Reading an Interface: A Minibinder on Bis(5'-adenosyl)-triphosphatase

The surface that this binder covers is mixed. Leucine, tryptophan, valine and proline offer greasy patches, while acidic and basic side chains stand close by. It belongs to bis(5'-adenosyl)-triphosphatase from a green alga (Chlorophyta), an enzyme that cleaves diadenosine triphosphate; the chain shown may be one domain of it. The binder is a 72-residue minibinder that meets this surface with its first helix and the loop that follows. No binding is measured here: models generate the interfaces, and scoring those models gives the predicted effects.

Target sequence: MDKTVLVGREAVDRLFGPWTISRNEVFAESPLSFAFVNLKPVVPGHVLVAPKRVVKRFSSLTNDEVADLWQLAKVVGHGLESSAHDLFPDASRSRKPEYSLTLCIQDGPQAGQTVPHVHIHVLPRKEGDFENNDQVYDEIDDGEKGLTKQLDDESRRERTREEMAEEAGRFRALFYD

Starting binder sequence: GYREALNGLAKLAKIAAKRDLDYEMPIKYEPNEDGEEEAVGYIKVSKEKYDEFKKIVEENPEYKNVKVEILQ

Predicted complex (target, then binder):
């Protein structure tokens, strides 16, 4: 895996739109982008990759930012997909399932964006995770609709900060060891 | 420092987002008076909103690490 886009994490909090993402929830960085664990993952390993600069729309990224963002998403996605069976074991299966990735941006409110900040959804997919593959897109949309409420009100969070920090720590080992 | 820049930008971002404004917010490291790198938060807004945001930042010391620029 080509990890040349990765840089050491600055161990600082990051902005995601008008919200602050704890440094403990960030698990990988490139010069212009960062990757962090999701408050509302659709599948195990569903993470977000966003530029460090708060910018609402994909077309407003510089060419360097576009390349950097997708290179980080590429590295992150490959690492999580390759390790998904070990990270998220499934004792109900008699053999290791086949894995794939879904990578998508909902660019703008009419596409379902709720946090005004470009972000790539990265989902490790596995054989049989949804009865109908199109269901995953409904789940992404539903997760995005609830995301701002959970960011605003900790009592609405489906995951604790400690759970998210622990998950981010597990993912760091994939990229920085 | 970085924390002050981040916190200031988060507050300004909530104002801009609530009003559905266009904005961008980079954090840059710039030399201070002593030549050391210091984090500075920028909020970039339209020309029409520049004077308003400049006033907000200047009137409140919590924004000491924040500067306002015209978007584009």
């Amino acid at each position: 895996m080509d990890k040349t886009v990765l840089v050491g994490r600055e161990a600082v909090d990051r902005l995601f739109g008008p919200w602050t993402i704890s440094r403990n929830e960030v698990f990988a960085e490139s010069p212009l982008s960062f990757a962090f664990v999701n408050l509302k993952p659709v599948v195990p390993g569903h993470v977000l990759v966003a530029p460090k600069r708060v910018v609402k729309r994909f077309s407003s990224l510089t060419n360097d930012e576009v390349a950097d963002l997708w290179q980080l998403a590429k590295v992150v996605g490959h690492g999580l997909e390759s390790s998904a069976h070990d990270l998220f074991p499934d004792a109900s299966r008699s053999r290791k399932p086949e894995y794939s990735l879904t990578l998508c941006i909902q660019d703008g409110p009419q596409a379902g964006q709720t946090v005004p900040h470009v972000h790539i959804h990265v989902l490790p997919r596995k054989e049989g995770d949804f009865e109908n593959n199109d269901q995953v897109y409904d789940e992404i949309d539903d997760g995005e609709k609830g995301l701002t409420k959970q960011l605003d009100d900790e009592s609405r969070r489906e995951r604790t900060r400690e759970e998210m920090a622990e998950e981010a720590g597990r993912f760091r080992a994939l990229f920085y060891d | 420092g970085y924390r002050e820049a981040l916190n200031g930008l988060a507050k300004l971002a909530k104002i801009a987002a609530k009003r559905d404004l266009d904005y961008e917010m980079p954090i840059k490291y710039e030399p201070n008076e002593d030549g050391e790198e210091e984090a500075v938060g920028y909020i970039k807004v339209s020309k029409e909103k520049y004077d308003e945001f400049k006033k907000i930042v200047e009137e409140n010391p919590e924004y000491k690490n924040v500067k306002v620029e015209i978007l584009q």

The starting design is the first parent. In each round one mutation is made in the parent, and the mutant replaces it only if it is predicted to do better.

1. Leu21 sits in the binder's loop after the first helix. What does Leu21Asn do? It is predicted to diminish binding, so the parent stays. In the parent, the backbone of Leu21 hydrogen-bonds to the target's Lys56, and the side chain has no listed contact. The mutant's interface is not modelled with confidence, so the contacts don't explain the loss.

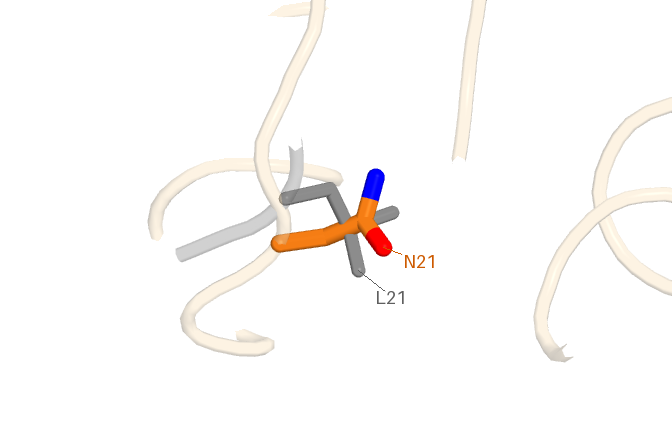
Leu21Asn in close-up, with the old side chain gray and the new one orange; no target residue is close enough to be drawn. Only one of the repeated predictions is pictured each time, with dashes for its possible hydrogen bonds; the text goes by what most predictions agree on, which may be fewer bonds.

2. Tyr2 lies near the start of the first helix. How does the design fare with Tyr2Glu? It is inferior by the score, and the parent is kept. Tyr2 packs against the target's Val12 and Asp13, and its side chain hydrogen-bonds to the backbone of Asp13. The model of the mutant is too uncertain to show what replaces this, but a negative charge probably sits badly beside an aspartate.

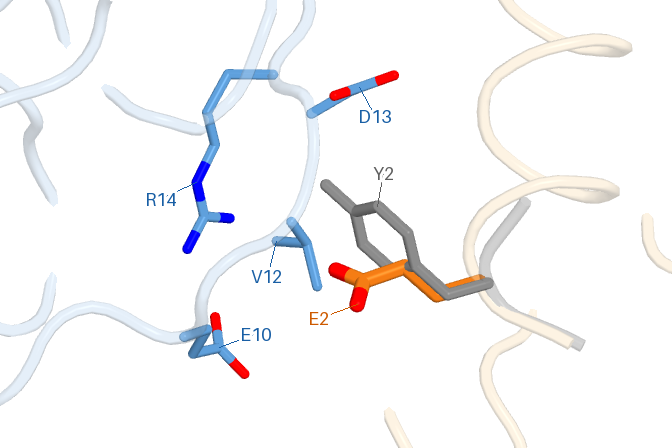
Tyr2Glu laid onto the earlier design's pose, with the target's Glu10, Val12, Asp13 and Arg14.

3. Ala13 is further along the same helix. Does Ala13Met change the prediction? Yes: the mutant is predicted to bind more weakly and is not carried forward. The small alanine packs against the target's Pro18. No reliable placement is available for methionine, though its much longer side chain may be too big for this spot.

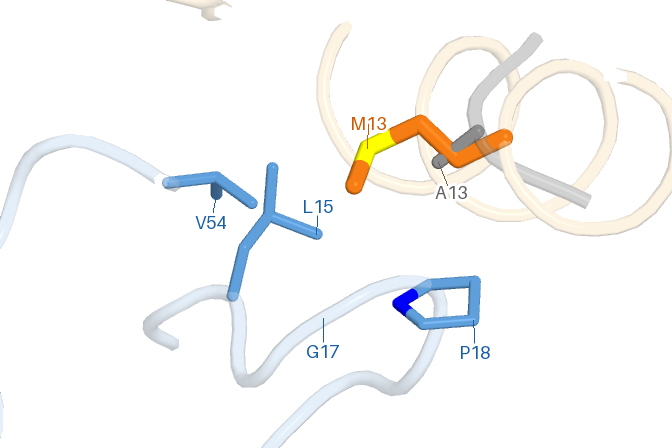
Ala13Met in close-up, with the target's Leu15, Gly17, Pro18 and Val54.

4. Met25 is in the binder's loop. What if it becomes an aromatic residue, Met25Tyr? Predicted affinity is lower, and the parent remains. Met25 packs on the target's Val54, and the two residues also share a backbone-to-backbone hydrogen bond. The mutant's contacts can't be read with confidence; the bulkier ring may be harder to accommodate.

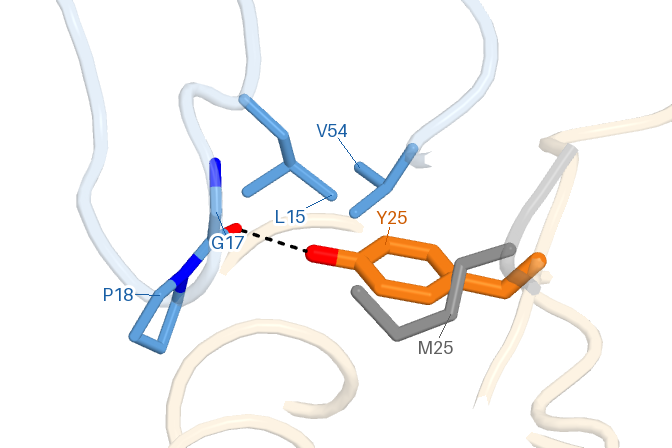
Met25Tyr in close-up, with the target's Leu15, Gly17, Pro18 and Val54.

5. Next door in the loop is Glu24. What follows from Glu24Met? The mutation is computed to be unfavorable, and the parent is unchanged. Glu24 forms a salt bridge with the target's Arg53. Methionine has no charge and can't form one, which is a likely reason for the drop, although the mutant's own interface is poorly defined.

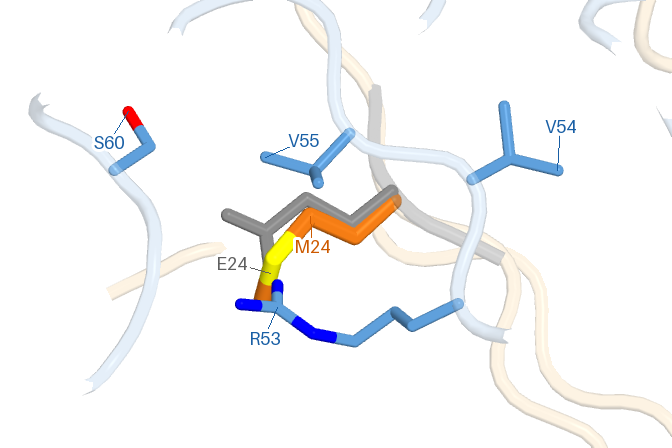
Glu24Met laid onto the earlier design's pose, with the target's Arg53, Val54, Val55 and Ser60.

6. Leu6 is on the first helix, one turn on from Tyr2. What is the effect of Leu6Glu? It is predicted to diminish binding and is set aside. Leu6 packs against four target residues: Asp13, Arg14, Leu15 and Thr20. Where glutamate would settle is unclear in the model, but a charged side chain is presumably a poor substitute for a greasy one against Leu15.

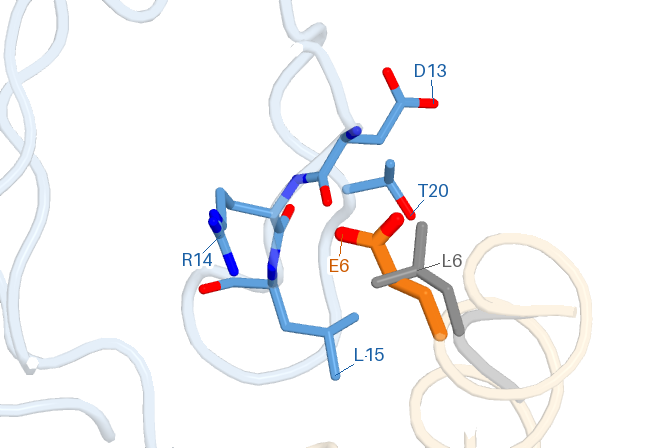
Leu6Glu laid onto the earlier design's pose, with the target's Asp13, Arg14, Leu15 and Thr20.

7. Back in the loop, how does Met25Gln compare with the parent? It is predicted to bind more weakly, so methionine stays. The parent's side chain packs on the target's Val54. Glutamine is similar in length but polar, so it probably suits valine less well. Again, the mutant's interface is not predicted firmly enough to check.

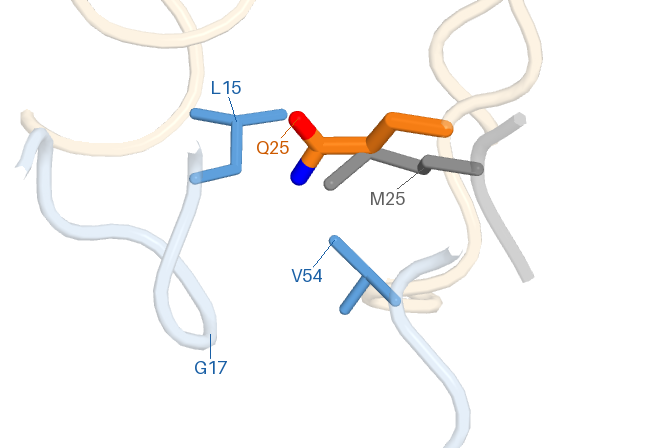
Met25Gln in close-up, with the target's Leu15, Gly17 and Val54.

8. What if position 6 takes a positive charge instead, through Leu6Arg? This too is inferior by the score, and the parent holds. The contacts at stake are those of Leu6 with the target's Asp13, Arg14, Leu15 and Thr20. The mutant's pose is uncertain, but arginine, like glutamate, brings charge to a place where leucine packs.

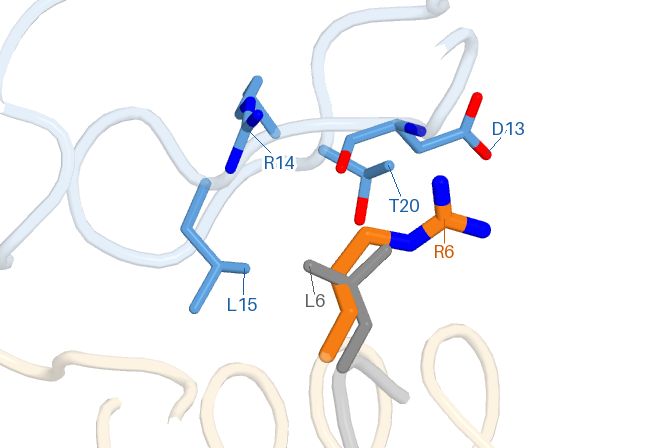
Leu6Arg laid onto the earlier design's pose, with the target's Asp13, Arg14, Leu15 and Thr20.

9. Leu21 can also be swapped for a close relative. What does Leu21Ile do? It is predicted to boost binding, and it becomes part of the new parent. The contacts don't explain why. Ile21 has no steady contact with the target, the backbone hydrogen bond to Lys56 is no longer seen, and the binder's Tyr23 stops packing on Lys56. The binder's Arg3 even comes near the target's Arg23, a like charge.

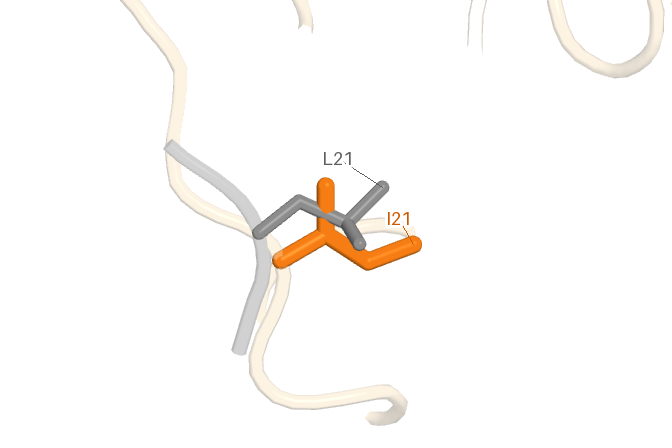
Leu21Ile in close-up; no target residue is close enough to be drawn.

10. Phenylalanine is tyrosine without the hydroxyl group. What does Tyr2Phe do to the new parent? Predicted affinity is far lower, and Tyr2 is retained. In the parent, this side chain packs on the target's Val12 and Asp13 and hydrogen-bonds to the Asp13 backbone. Phenylalanine can't make that hydrogen bond, which may account for the loss, though the mutant's pose is not dependable.

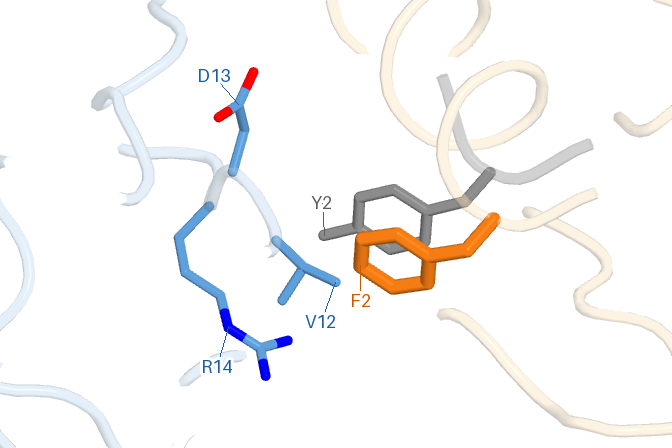
Tyr2Phe in close-up, with the target's Val12, Asp13 and Arg14.

11. What happens when the helix gives up a side chain, in Ala13Gly? The mutant is predicted to bind much more tightly and becomes the parent. Gly13 makes only marginal contact with the target's Pro18, where alanine packed. Elsewhere, the binder's Lys14 now packs on the target's Trp19, and Tyr23 on Pro116. Perhaps a smaller residue here lets its neighbors settle closer.

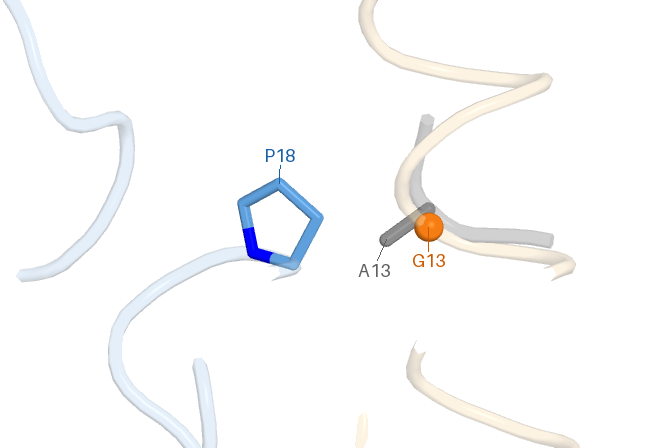
Ala13Gly in close-up, with the target's Pro18.

12. Does Tyr2Glu fare differently in this parent? No: it is computed to be strongly unfavorable, and Tyr2 stays. Glu2 still packs on the target's Val12, but the hydrogen bond to the Asp13 backbone is gone and the target's Glu10, a like charge, is close. Other binder contacts disappear too: Leu6 with Thr20, Asp22 with Lys56, and Tyr23 with Pro116. Repulsion between the two glutamates is a plausible cause.

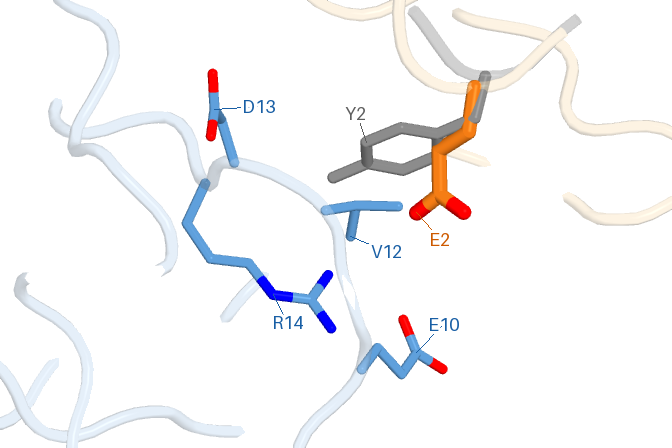
Tyr2Glu in close-up, with the target's Glu10, Val12, Asp13 and Arg14.

13. Lys14 follows the new glycine on the helix. What does Lys14Gln cost or gain? Almost nothing: predicted affinity is about the same, and the parent is kept. Lys14 packs on the target's Pro18 and Trp19 and forms a salt bridge with Asp152. Gln14 keeps only Pro18. The lost contacts therefore seem to count for little in this prediction.

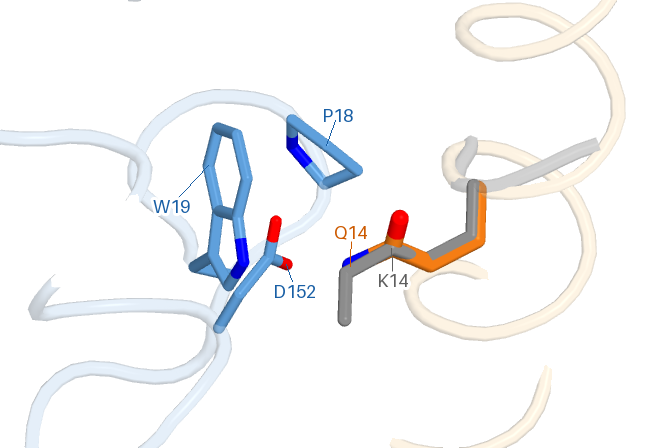
Lys14Gln in close-up, with the target's Pro18, Trp19 and Asp152.

14. Tyr23 is in the binder's loop. What is the result of Tyr23Phe? It is superior by the score and enters the parent. Tyr23 packs on the target's Pro116; Phe23 packs on both Pro116 and Val54. Losing the polar hydroxyl probably suits these two greasy neighbors.

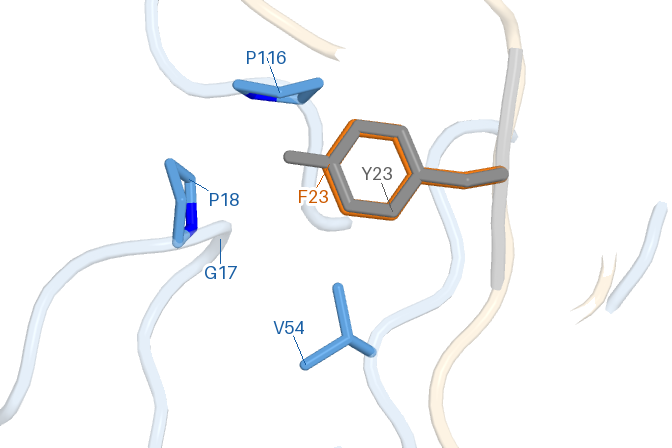
Tyr23Phe in close-up, with the target's Gly17, Pro18, Val54 and Pro116.

15. How does position 6 take a polar but uncharged residue, in Leu6Asn? It is predicted to diminish binding, and leucine remains. Asn6 packs only on the target's Leu15, giving up Asp13, Arg14 and Thr20. The binder's Tyr2 gains a hydrogen bond to the target's Arg14, while Tyr29 loses one to Glu10. A shorter, polar side chain likely covers this patch less well.

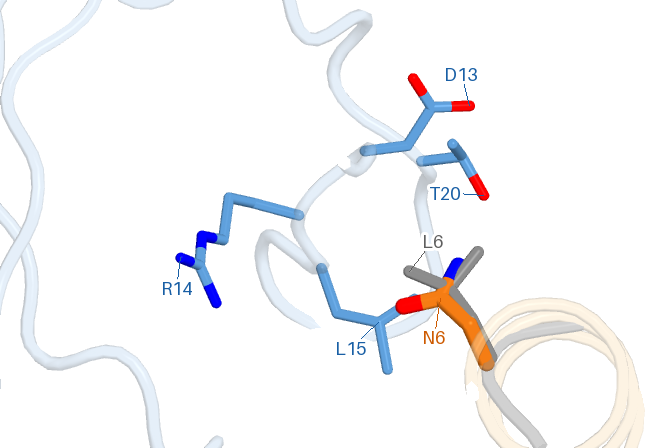
Leu6Asn in close-up, with the target's Asp13, Arg14, Leu15 and Thr20.

16. Leu9 is the next greasy residue along the helix. What does trimming it, in Leu9Ala, do? The mutant is predicted to bind more weakly and is dropped. Leu9 packs on the target's Leu15, which alanine hardly reaches. The binder's Met25 and Ile27 now pack on Leu15, but this doesn't appear to make up for the lost bulk.

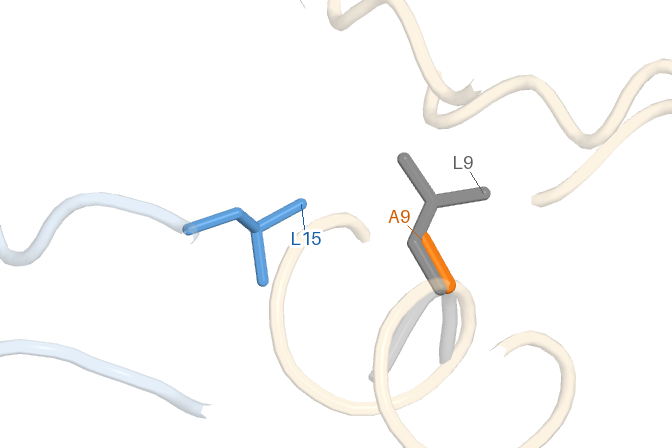
Leu9Ala in close-up, with the target's Leu15.

17. Is the exact shape of the side chain at position 6 important? With Leu6Ile, predicted affinity is about the same, and the parent is unchanged. Ile6 packs only on the target's Leu15, losing Asp13, Arg14 and Thr20, and the binder's Tyr29 loses its hydrogen bond to Glu10. Isoleucine is as greasy as leucine, which may be what matters most.

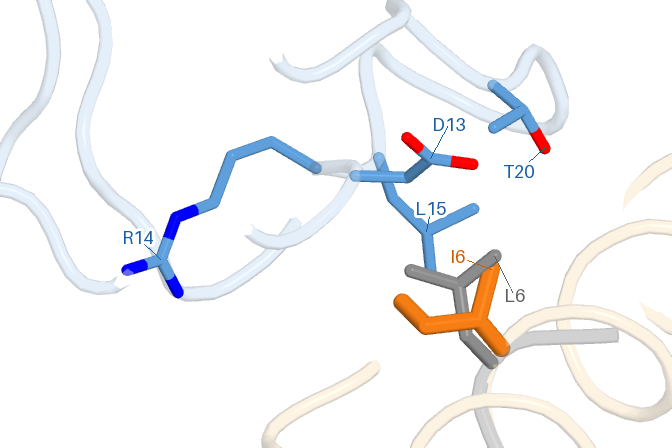
Leu6Ile in close-up, with the target's Asp13, Arg14, Leu15 and Thr20.

18. Pro26 closes the stretch of loop that touches the target. What does Pro26Arg do? By the score it is neither better nor worse to any real degree, so proline stays. Both residues pack on the target's Arg53. With arginine, the binder's Phe23 loses Val54 and Tyr29 loses its hydrogen bond to Glu10, yet the prediction hardly moves, and the contacts don't say why.

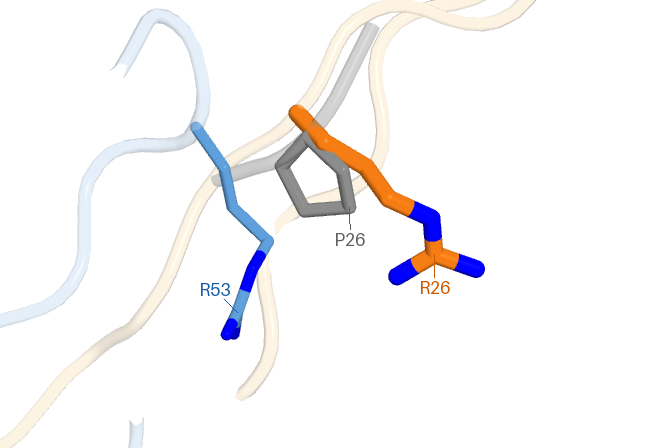
Pro26Arg in close-up, with the target's Arg53.

The best design overall is the last parent, which carries Leu21Ile, Ala13Gly and Tyr23Phe. It is predicted to bind far more tightly than the starting design.

Final binder sequence: GYREALNGLAKLGKIAAKRDIDFEMPIKYEPNEDGEEEAVGYIKVSKEKYDEFKKIVEENPEYKNVKVEILQ

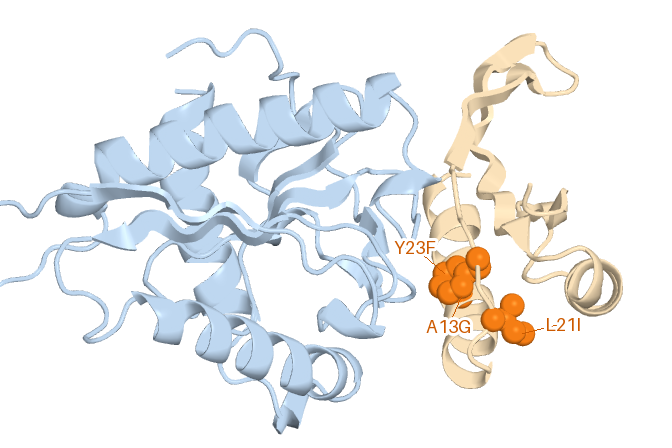
The whole final complex, with the target pale blue, the binder pale orange, and the side chains that differ from the start as orange spheres.

What does this target want from a binder? On the helix, the predictions favor tyrosine at position 2, where both its ring and its hydrogen bond seem useful; glutamate and phenylalanine both do worse. Position 6 favors a greasy side chain, leucine or isoleucine, over charged or polar ones, and position 9 favors leucine over alanine, both against the target's Leu15. Position 13 favors the smallest residue, glycine, and methionine is best avoided there. Position 14 is tolerant: lysine and glutamine score alike.

In the loop, position 21 favors isoleucine over leucine and disfavors asparagine, for reasons the contacts leave open. Position 23 favors phenylalanine beside Val54 and Pro116. Position 24 favors glutamate, a match for the target's Arg53, and position 25 favors methionine over tyrosine or glutamine. Position 26 accepts proline or arginine. Asp22, which pairs with Lys56, and Tyr29, which hydrogen-bonds to Glu10, are never mutated, so their own worth remains untested.